# Mutating an antibody against a Vibrio ANR family regulator

Here is our target, an ANR family transcriptional regulator from the Vibrio harveyi group, or possibly one domain of it: MKSKTYVELAKHAGQAEREGRWQDAYQFWSLAQQNASGNHTDNAWAERRALFCQHRIPKPNPIVAKLKTYFFNKSYRHDQ

And here is the antibody Fv we start from: VH: QVQLQQSGPELVRPGASVKMSCKASGYELNFVQIHWVKQRPGQALEWIGMITALTGTATLNQKFRGKATLNVDKSSNTAYMQLSSLTSEDSAVYYCARQPLSYMYWGQGTTLTVSS VL: DIQMTQSPASLSASVGETVTITCRASENIEGFLTWYQQKQGKSPQLLVYNSNHLIEGVPSRFSGSGSGTQFSLKINSLQPEDFGGYFCQHKFGLVRTFGGGTKLEVK

Structure prediction before any mutation:
Amino acid sequence: MKSKTYVELAKHAGQAEREGRWQDAYQFWSLAQQNASGNHTDNAWAERRALFCQHRIPKPNPIVAKLKTYFFNKSYRHDQ
Amino acid sequence: QVQLQQSGPELVRPGASVKMSCKASGYELNFVQIHWVKQRPGQALEWIGMITALTGTATLNQKFRGKATLNVDKSSNTAYMQLSSLTSEDSAVYYCARQPLSYMYWGQGTTLTVSS
Amino acid sequence: DIQMTQSPASLSASVGETVTITCRASENIEGFLTWYQQKQGKSPQLLVYNSNHLIEGVPSRFSGSGSGTQFSLKINSLQPEDFGGYFCQHKFGLVRTFGGGTKLEVK
């Protein structure tokens, strides 16, 4: 039985995909996967969709990416 | 930097209610679940429950049904926990922690003392 | 709810020794087990997720193992900073129960 939490997160992830919001979709699928540990099918599906969305996240301009990396390393790590 | 800042210590009388907060900074709550954990001095960690900020859906440990209520205010990026009908058994440190990083970002704890 | 039985509750050891802490789940939780360390007066810190995946920055002397209902955290060559509390927690399904904890103390 799918969890209500998984279903709602997957719906928001799907909406983000349809709107081309790839970073948001990746984050929602990742959270959905964590809420599907008791369901192999849902866990595997969320994992595959997260990877799919991750590969579609636009690559930053190399110069801009260097500047952002510099400020991140100097200031903090957001997800850690 | 990503942080969870919890509200300050509370001293309350038996039978009262208390509401404590867990404010996120550096990250939008829509992408996380907020977990709440109880720890009495020298005792084990007890999972109270979690709330999925995006949907407002809460899941509670059966032990805490009727005791704890979880909420999120997305506009202030803050999660709340209310504890009702307080007794001395509710005296503890209460932590919030965020997922998806498996509680990697924990708040500093809120100390609750229930005393006559 | 799935119950987690953690043992031992208390463990005395010397620097340089190797210790093992175990957790048993009342039901099959596959590999969805997490280990935390808690120093006195501090918030818990994640060590291991999914039974055997060390968090970046955790020393390699820590290792987790197990699946199904039996899990272990092994600490090789204990260092002074390793003494403190250890807790397991399952993440199978919706409810997330903790084990009773292990207090690792210097002999």
């Amino acid at each position: 039985m799918k969890s209500k939490t998984y279903v709602e997160l997957a719906k928001h992830a799907g909406q983000a995909e349809r709107e081309g919001r790839w970073q948001d979709a990746y984050q929602f699928w990742s959270l959905a996967q964590q809420n599907a540990s008791g369901n192999h099918t849902d866990n595997a599906w969320a994992e595959r969709r997260a990877l799919f969305c991750q590969h579609r996240i636009p690559k930053p301009n190399p110069i801009v990416a260097k500047l952002k990396t510099y400020f991140f390393n100097k200031s903090y790590r957001h997800d850690q | 930097q990503v942080q969870l800042q919890q509200s300050g210590p509370e001293l309350v009388r038996p039978g009262a209610s208390v509401k404590m907060s867990c404010k996120a900074s550096g990250y939008e709550l829509n992408f996380v679940q907020i977990h709440w954990v109880k720890q009495r001095p020298g005792q084990a960690l007890e999972w109270i429950g979690m709330i999925t900020a995006l949907t407002g859906t809460a899941t509670l440990n059966q032990k805490f049904r009727g005791k704890a209520t979880l909420n999120v205010d997305k506009s202030s990026n803050t999660a709340y926990m209310q504890l009702s009908s307080l007794t001395s058994e509710d005296s503890a440190v209460y932590y919030c922690a965020r997922q998806p990083l498996s509680y990697m970002y924990w708040g500093q704890g809120t100390t609750l003392t229930v005393s006559s | 709810d799935i119950q987690m039985t953690q043992s031992p509750a208390s463990l005395s050891a010397s620097v340089g020794e190797t210790v093992t802490i175990t957790c048993r789940a009342s039901e099959n939780i596959e590999g969805f087990l997490t280990w935390y360390q808690q120093k006195q007066g501090k918030s818990p810190q994640l060590l291991v997720y999914n039974s055997n995946h060390l968090i970046e920055g955790v020393p390699s002397r820590f290792s987790g193992s197990g699946s199904g209902t039996q899990f272990s955290l092994k600490i090789n060559s204990l260092q002074p900073e390793d003494f403190g509390g250890y807790f397991c927690q399952h993440k199978f399904g919706l409810v997330r129960t903790f084990g009773g904890g292990t207090k690792l103390e210097v002999k």

The site is mostly helical. Heavy-chain loops cover target T5, E8, L9 and H12 and the stretch from D24 to N35, while light-chain loops meet target S37, G38 and H40. Numbering is sequential along each chain.

Every structure and binding effect you will meet is computed, not measured. We compare each design with the current lead, initially the starting antibody.

## Heavy-chain E28N+T57E and light-chain F92Y

Basically, these mutations push predicted binding upward. In CDR-H2, heavy-chain T57 only grazes target T5, whereas E57 forms a salt bridge with target K4, a plausible source of the gain. Light-chain Y92 keeps the phenylalanine's contact with target G38 but gives up S37. Heavy-chain 28 has no steady contact either way. We carry all three forward in the current lead.

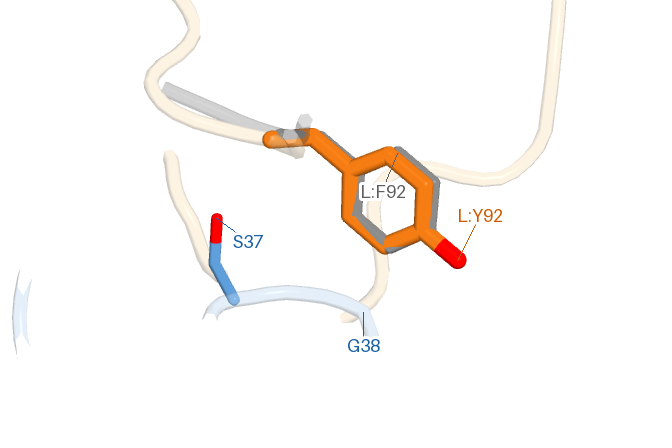
Light-chain F92Y near target S37 and G38, with the old binder overlaid on the new pose: old side chain gray, new one orange, target residues blue. The close-ups each come from a single predicted structure, whose polar contacts are dashed; the text goes by what most predictions agree on, which may be fewer bonds.

## Heavy-chain F31Y+Q33R+E57Q

F31Y+Q33R+E57Q leaves the antibody a much weaker predicted binder, with no reliable pose. In the lead, heavy-chain F31 rests on target D24, Q27 and F28, and heavy-chain Q33 touches target L31 and hydrogen-bonds to N35. Arginine may be too long there, and E57Q removes the charge that pairs with target K4.

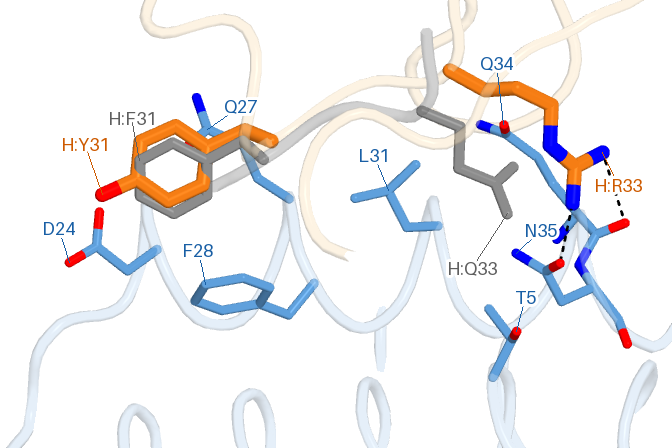
Heavy-chain F31Y+Q33R among target D24, Q27, F28, L31 and N35.

## Heavy-chain F31L and light-chain E30L

With these two leucines, predicted binding weakens sharply, and no convincing pose emerges. Leucine lacks the flat ring that heavy-chain F31 lays against target F28. It also cannot make the hydrogen bond from light-chain E30 to target H40. Either loss could matter.

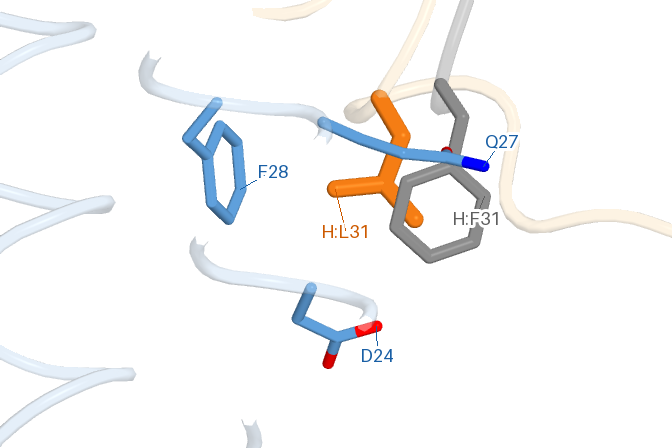
Heavy-chain F31L beside target D24, Q27 and F28.

## Heavy-chain T52N+L54Y+Y103R

Basically, T52N+L54Y+Y103R pushes predicted binding far downward, leaving the pose uncertain. In the lead, heavy-chain T52 lies against target T5, and heavy-chain L54 against target H12 and F28. A more polar asparagine and a bulkier tyrosine may fit this helical surface poorly. Heavy-chain Y103 has no steady contact to lose here.

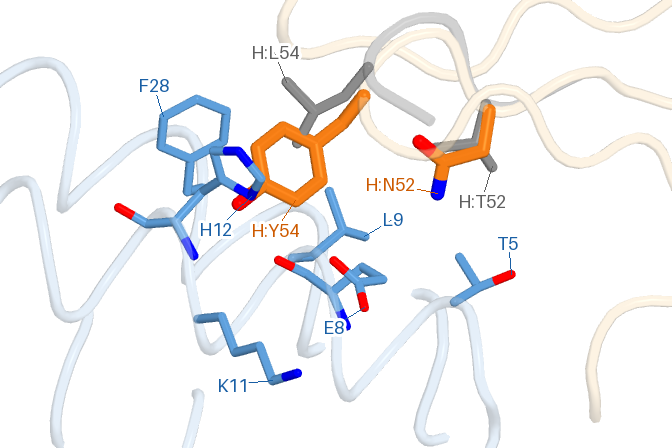
Heavy-chain T52N+L54Y, overlaid on the earlier pose, near target T5, L9, H12 and F28.

## Heavy-chain F31Y and light-chain Y92D

This pair leaves the antibody a far weaker predicted binder, without a trustworthy pose. Heavy-chain F31Y adds a hydroxyl to the ring beside target D24, Q27 and F28. Light-chain Y92D replaces the ring on target G38 with a short acid. Both designs containing F31Y fare badly, but neither isolates it.

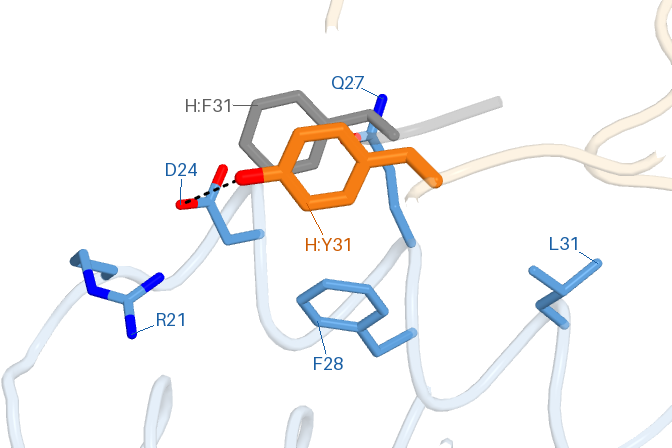
Heavy-chain F31Y with target R21, D24, Q27, F28 and L31.

## Heavy-chain Q33N+L54Y and light-chain E30Y

With these mutations, predicted binding weakens greatly, and the antibody shifts. Heavy-chain Y54 actually adds a contact with target L9 and a hydrogen bond to H12. But heavy-chain N33 moves from target L31 and N35 to Q34, and light-chain Y30 touches target H40 without the old hydrogen bond.

Elsewhere, the light chain gains contacts with target E47 and S37, while the heavy chain loses contacts with target K4, E8 and D24. So the local gains may come at the expense of the overall fit.

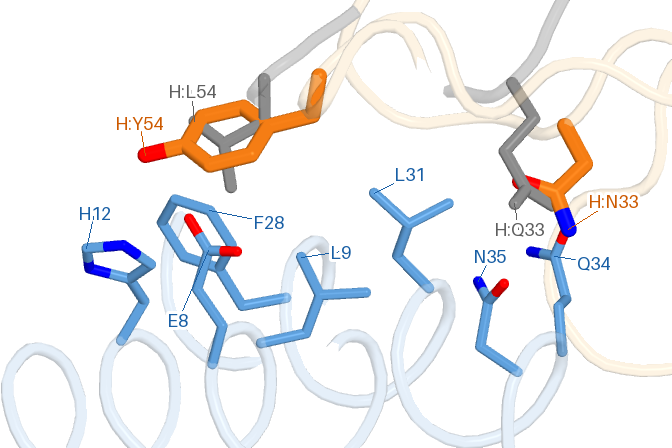
Heavy-chain Q33N+L54Y amid target L9, H12, F28, L31, Q34 and N35.

## Heavy-chain Q33N+Q99N

Basically, Q33N+Q99N pushes predicted binding nowhere. Both amides get shorter. Heavy-chain N33 retains target L31 and N35, while heavy-chain N99 holds target Q34 through a backbone hydrogen bond, without the earlier packing. As the pose shifts, CDR-H2 gains contacts with target T5, L9 and N35, but contacts with target K4 and S37 are lost. The trade seems even, and we keep the current lead.

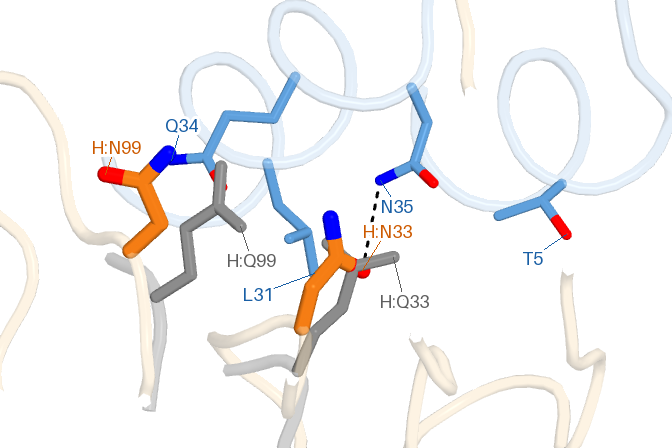
Heavy-chain Q33N+Q99N alongside target L31, Q34 and N35.

## Heavy-chain T52Q+L54Q and light-chain F32L

This trio leaves the antibody a much weaker predicted binder, with no dependable pose. Long, polar glutamines replace the compact heavy-chain residues on target T5, H12 and F28, probably a poor exchange for close packing. Light-chain F32L also removes the ring resting on target S37.

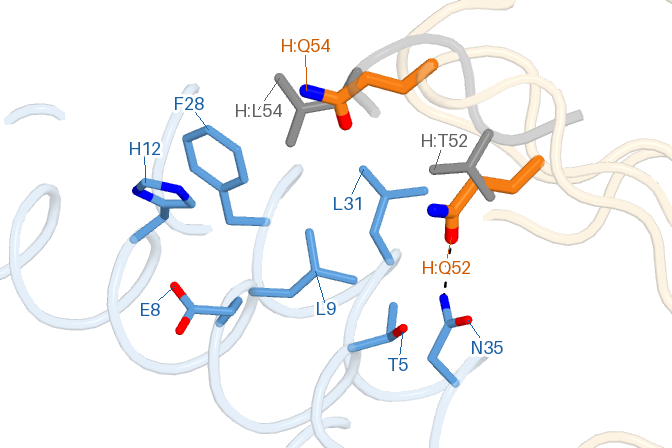
Heavy-chain T52Q+L54Q facing target T5, L9, H12 and F28.

## Heavy-chain L54W and light-chain E30N

With this pair, predicted binding weakens steeply, and the pose is unresolved. Tryptophan is hydrophobic, like heavy-chain L54, but may be too big for its place against target H12 and F28. At light-chain 30, the shorter, neutral asparagine may not sustain the hydrogen bond to target H40.

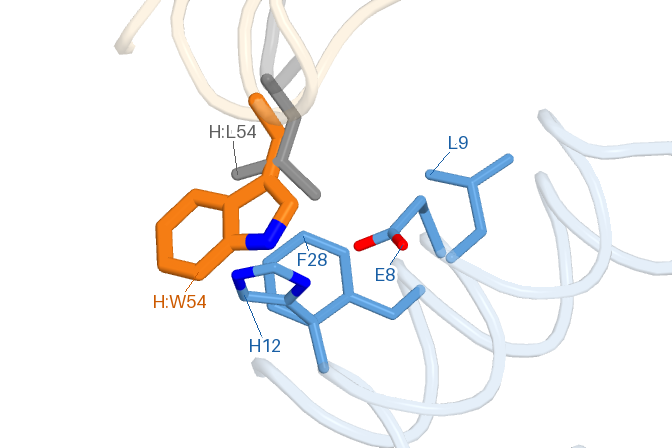
Heavy-chain L54W, overlaid on the earlier pose, near target E8, L9, H12 and F28.

## Light-chain K91L+L94A

Basically, K91L+L94A pushes predicted binding a long way down, and no credible pose remains. In CDR-L3, K91 makes a backbone hydrogen bond with target S37, and L94 touches target N35. Leucine retains a backbone, of course, so the trouble might lie in loop shape. The contacts alone don't settle it.

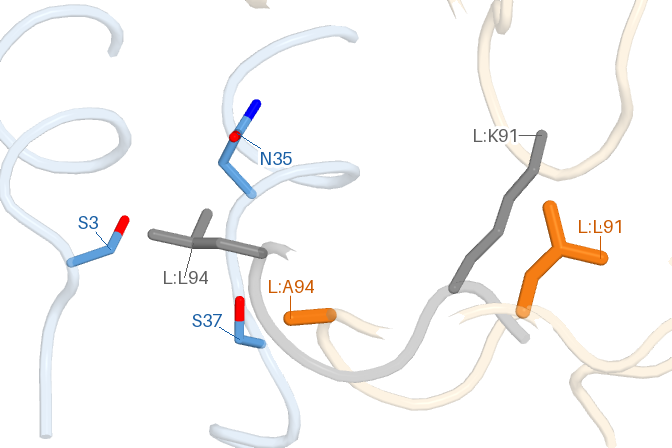
Light-chain K91L+L94A near target S3, N35 and S37.

## Heavy-chain E57P and light-chain K91E+R96T

These mutations leave the antibody a far weaker predicted binder that cannot be placed reliably. Proline cannot form heavy-chain E57's salt bridge to target K4. Light-chain K91E reverses a charge near target S37, and threonine is probably too short to replace light-chain R96's hydrogen bond to the target Q34 backbone.

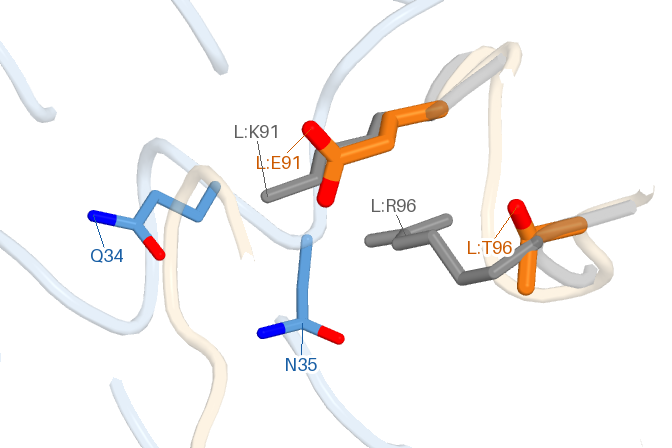
Light-chain K91E+R96T, overlaid on the earlier pose, beside target Q34 and N35.

## Heavy-chain T52W+L101M+Y105M

With T52W+L101M+Y105M, predicted binding weakens drastically, again without a reliable pose. Tryptophan may crowd heavy-chain T52's spot against target T5. In CDR-H3, L101 touches target Y26 and S30 and makes a backbone hydrogen bond with Q34; unbranched methionine may sit differently. Heavy-chain Y105 has no steady contact in the lead.

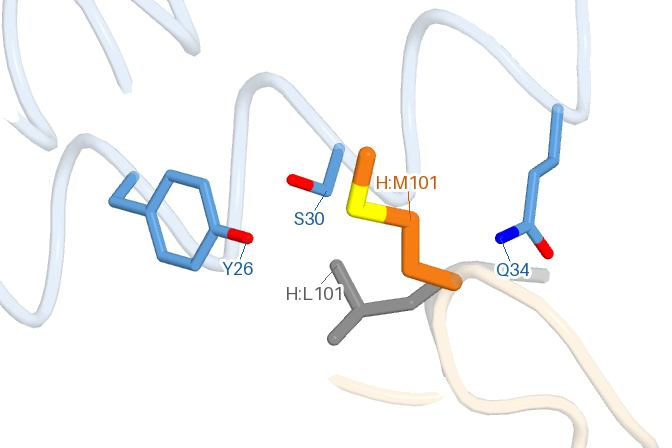
Heavy-chain L101M, overlaid on the earlier pose, with target Y26, S30 and Q34.

## Heavy-chain R98S and light-chain Y92E+L94P

Basically, these mutations push predicted binding upward, and all three enter the current lead. Light-chain E92 swaps packing on target G38 for a hydrogen bond to its backbone, which the shorter aspartate we tried may not reach. Light-chain P94 gives up target N35, and heavy-chain 98 has no steady contact before or after.

Meanwhile, heavy-chain L101 gains target Q27, and heavy-chain Q99 switches to a backbone hydrogen bond with target Q34. Heavy-chain T52 and E57 lose their packing on target T5 and K4. Perhaps the loops settle better, but we can't credit any one mutation.

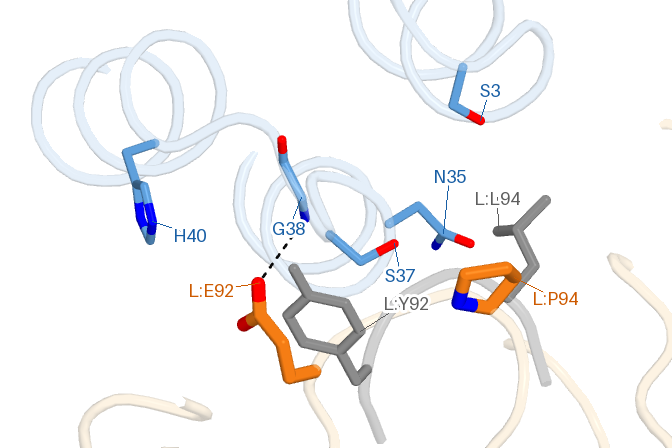
Light-chain Y92E+L94P near target N35, S37, G38 and H40.

## Heavy-chain F31D and light-chain I55R+E56G

This combination leaves the antibody a much weaker predicted binder, with its pose in doubt. Heavy-chain F31D trades a ring for a negative charge near target D24, likely inviting repulsion. In CDR-L2, I55R puts a charge where isoleucine meets target F72, while E56 has only glancing contacts with target T69 and N73 to lose.

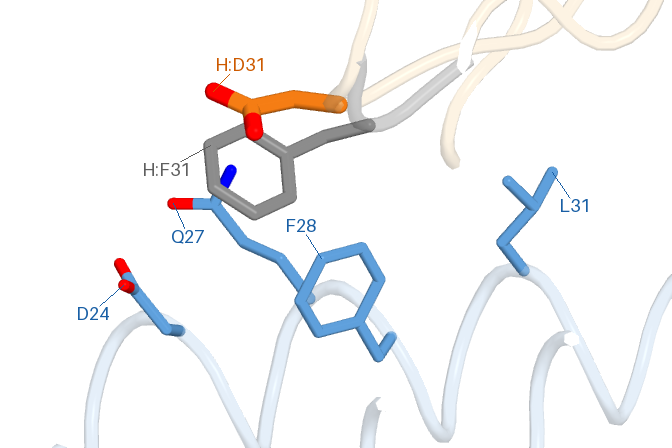
Heavy-chain F31D, overlaid on the earlier pose, beside target D24, Q27 and F28.

## Heavy-chain Q99T+Y103K and light-chain E56H

With these mutations, predicted binding weakens severely. Heavy-chain T99 loses the backbone hydrogen bond and merely brushes target Q34 and Q80. Heavy-chain Y103 lies against target F72 in the current lead, but lysine finds no steady partner, and neither does light-chain H56. The pose shifts, and new CDR-H2 contacts with target T5 apparently don't compensate.

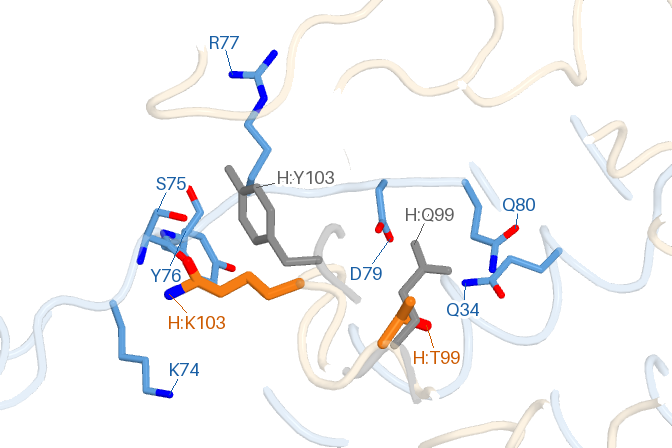
Heavy-chain Q99T+Y103K with target Q34, Y76 and Q80.

## Heavy-chain L101I+Y103F

Basically, L101I+Y103F pushes predicted binding far downward. These look conservative, yet heavy-chain I101 loses target Y26, Q27 and Q34, and heavy-chain F103 loses target F72. In the shifted pose, heavy-chain P100 takes over Q99's backbone bond to target Q34, and heavy-chain E57 gains target K4 and T5. I'd infer that CDR-H3 is sensitive to details like branching or a hydroxyl.

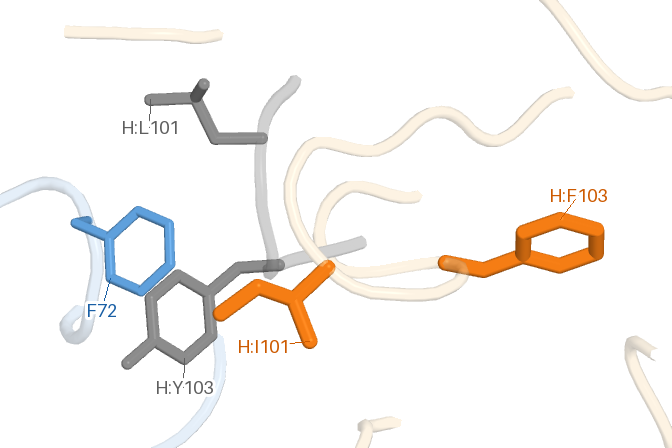
Heavy-chain L101I+Y103F near target F72, with the old binder overlaid on the new pose.

## Heavy-chain Q33N and light-chain E92Y

This pair leaves the antibody a stronger predicted binder, and we keep both mutations. Heavy-chain N33 gives up target L31 but retains the hydrogen bond to N35. Light-chain Y92 returns to packing on target G38 in place of the hydrogen bond. Heavy-chain T52 gains target T5 and L9, and light-chain F32 gains target N43, suggesting a snugger fit. Q33N also appears in a much weaker design and an unchanged one, so its partners seem to matter.

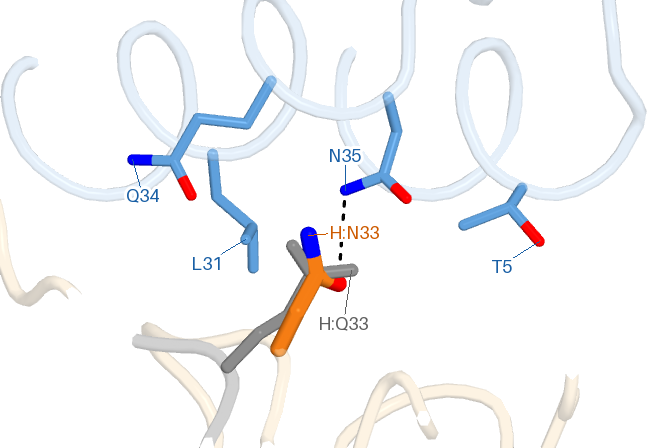
Heavy-chain Q33N beside target T5, L31, Q34 and N35.

## The resulting antibody

That last design is our best overall: VH: QVQLQQSGPELVRPGASVKMSCKASGYNLNFVNIHWVKQRPGQALEWIGMITALTGEATLNQKFRGKATLNVDKSSNTAYMQLSSLTSEDSAVYYCASQPLSYMYWGQGTTLTVSS VL: DIQMTQSPASLSASVGETVTITCRASENIEGFLTWYQQKQGKSPQLLVYNSNHLIEGVPSRFSGSGSGTQFSLKINSLQPEDFGGYFCQHKYGPVRTFGGGTKLEVK

It carries heavy-chain E28N+Q33N+T57E+R98S and light-chain F92Y+L94P. It is predicted to bind far better than the starting antibody, and its modelled interface is confident.

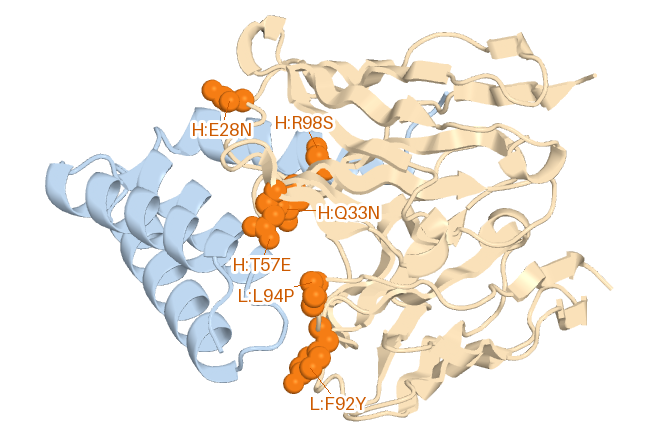
The whole complex, with the target pale blue, the antibody pale orange and side chains that differ from the start as orange spheres.

## What this target wants

Mutations always come in groups here, so preferences at single positions are inferences. The predictions favor close packing on the helices: phenylalanine at heavy-chain 31 against target D24, Q27 and F28, leucine at heavy-chain 54 against target L9, H12 and F28, and small threonines at heavy-chain 52 and 55 against target T5, L9 and E8. In CDR-H3, they favor L101 on target Y26 and Q27, and Y103 on target F72.

For hydrogen bonds, they favor an amide at heavy-chain 33 facing target N35, with heavy-chain Q99 and light-chain R96 holding target Q34. Light-chain 92 accepts tyrosine or glutamate at target G38. Light-chain F32 covers target N43, and light-chain framework residues V58 and P59 meet target Y76. The early salt bridge to target K4 is absent from the final interface.

The predictions argue against replacing heavy-chain F31, enlarging or adding polarity at heavy-chain 52 and 54, and even conservative swaps at heavy-chain 101 and 103. Designs that alter light-chain E30 or K91 also fare badly, although neither residue is among the final contacts.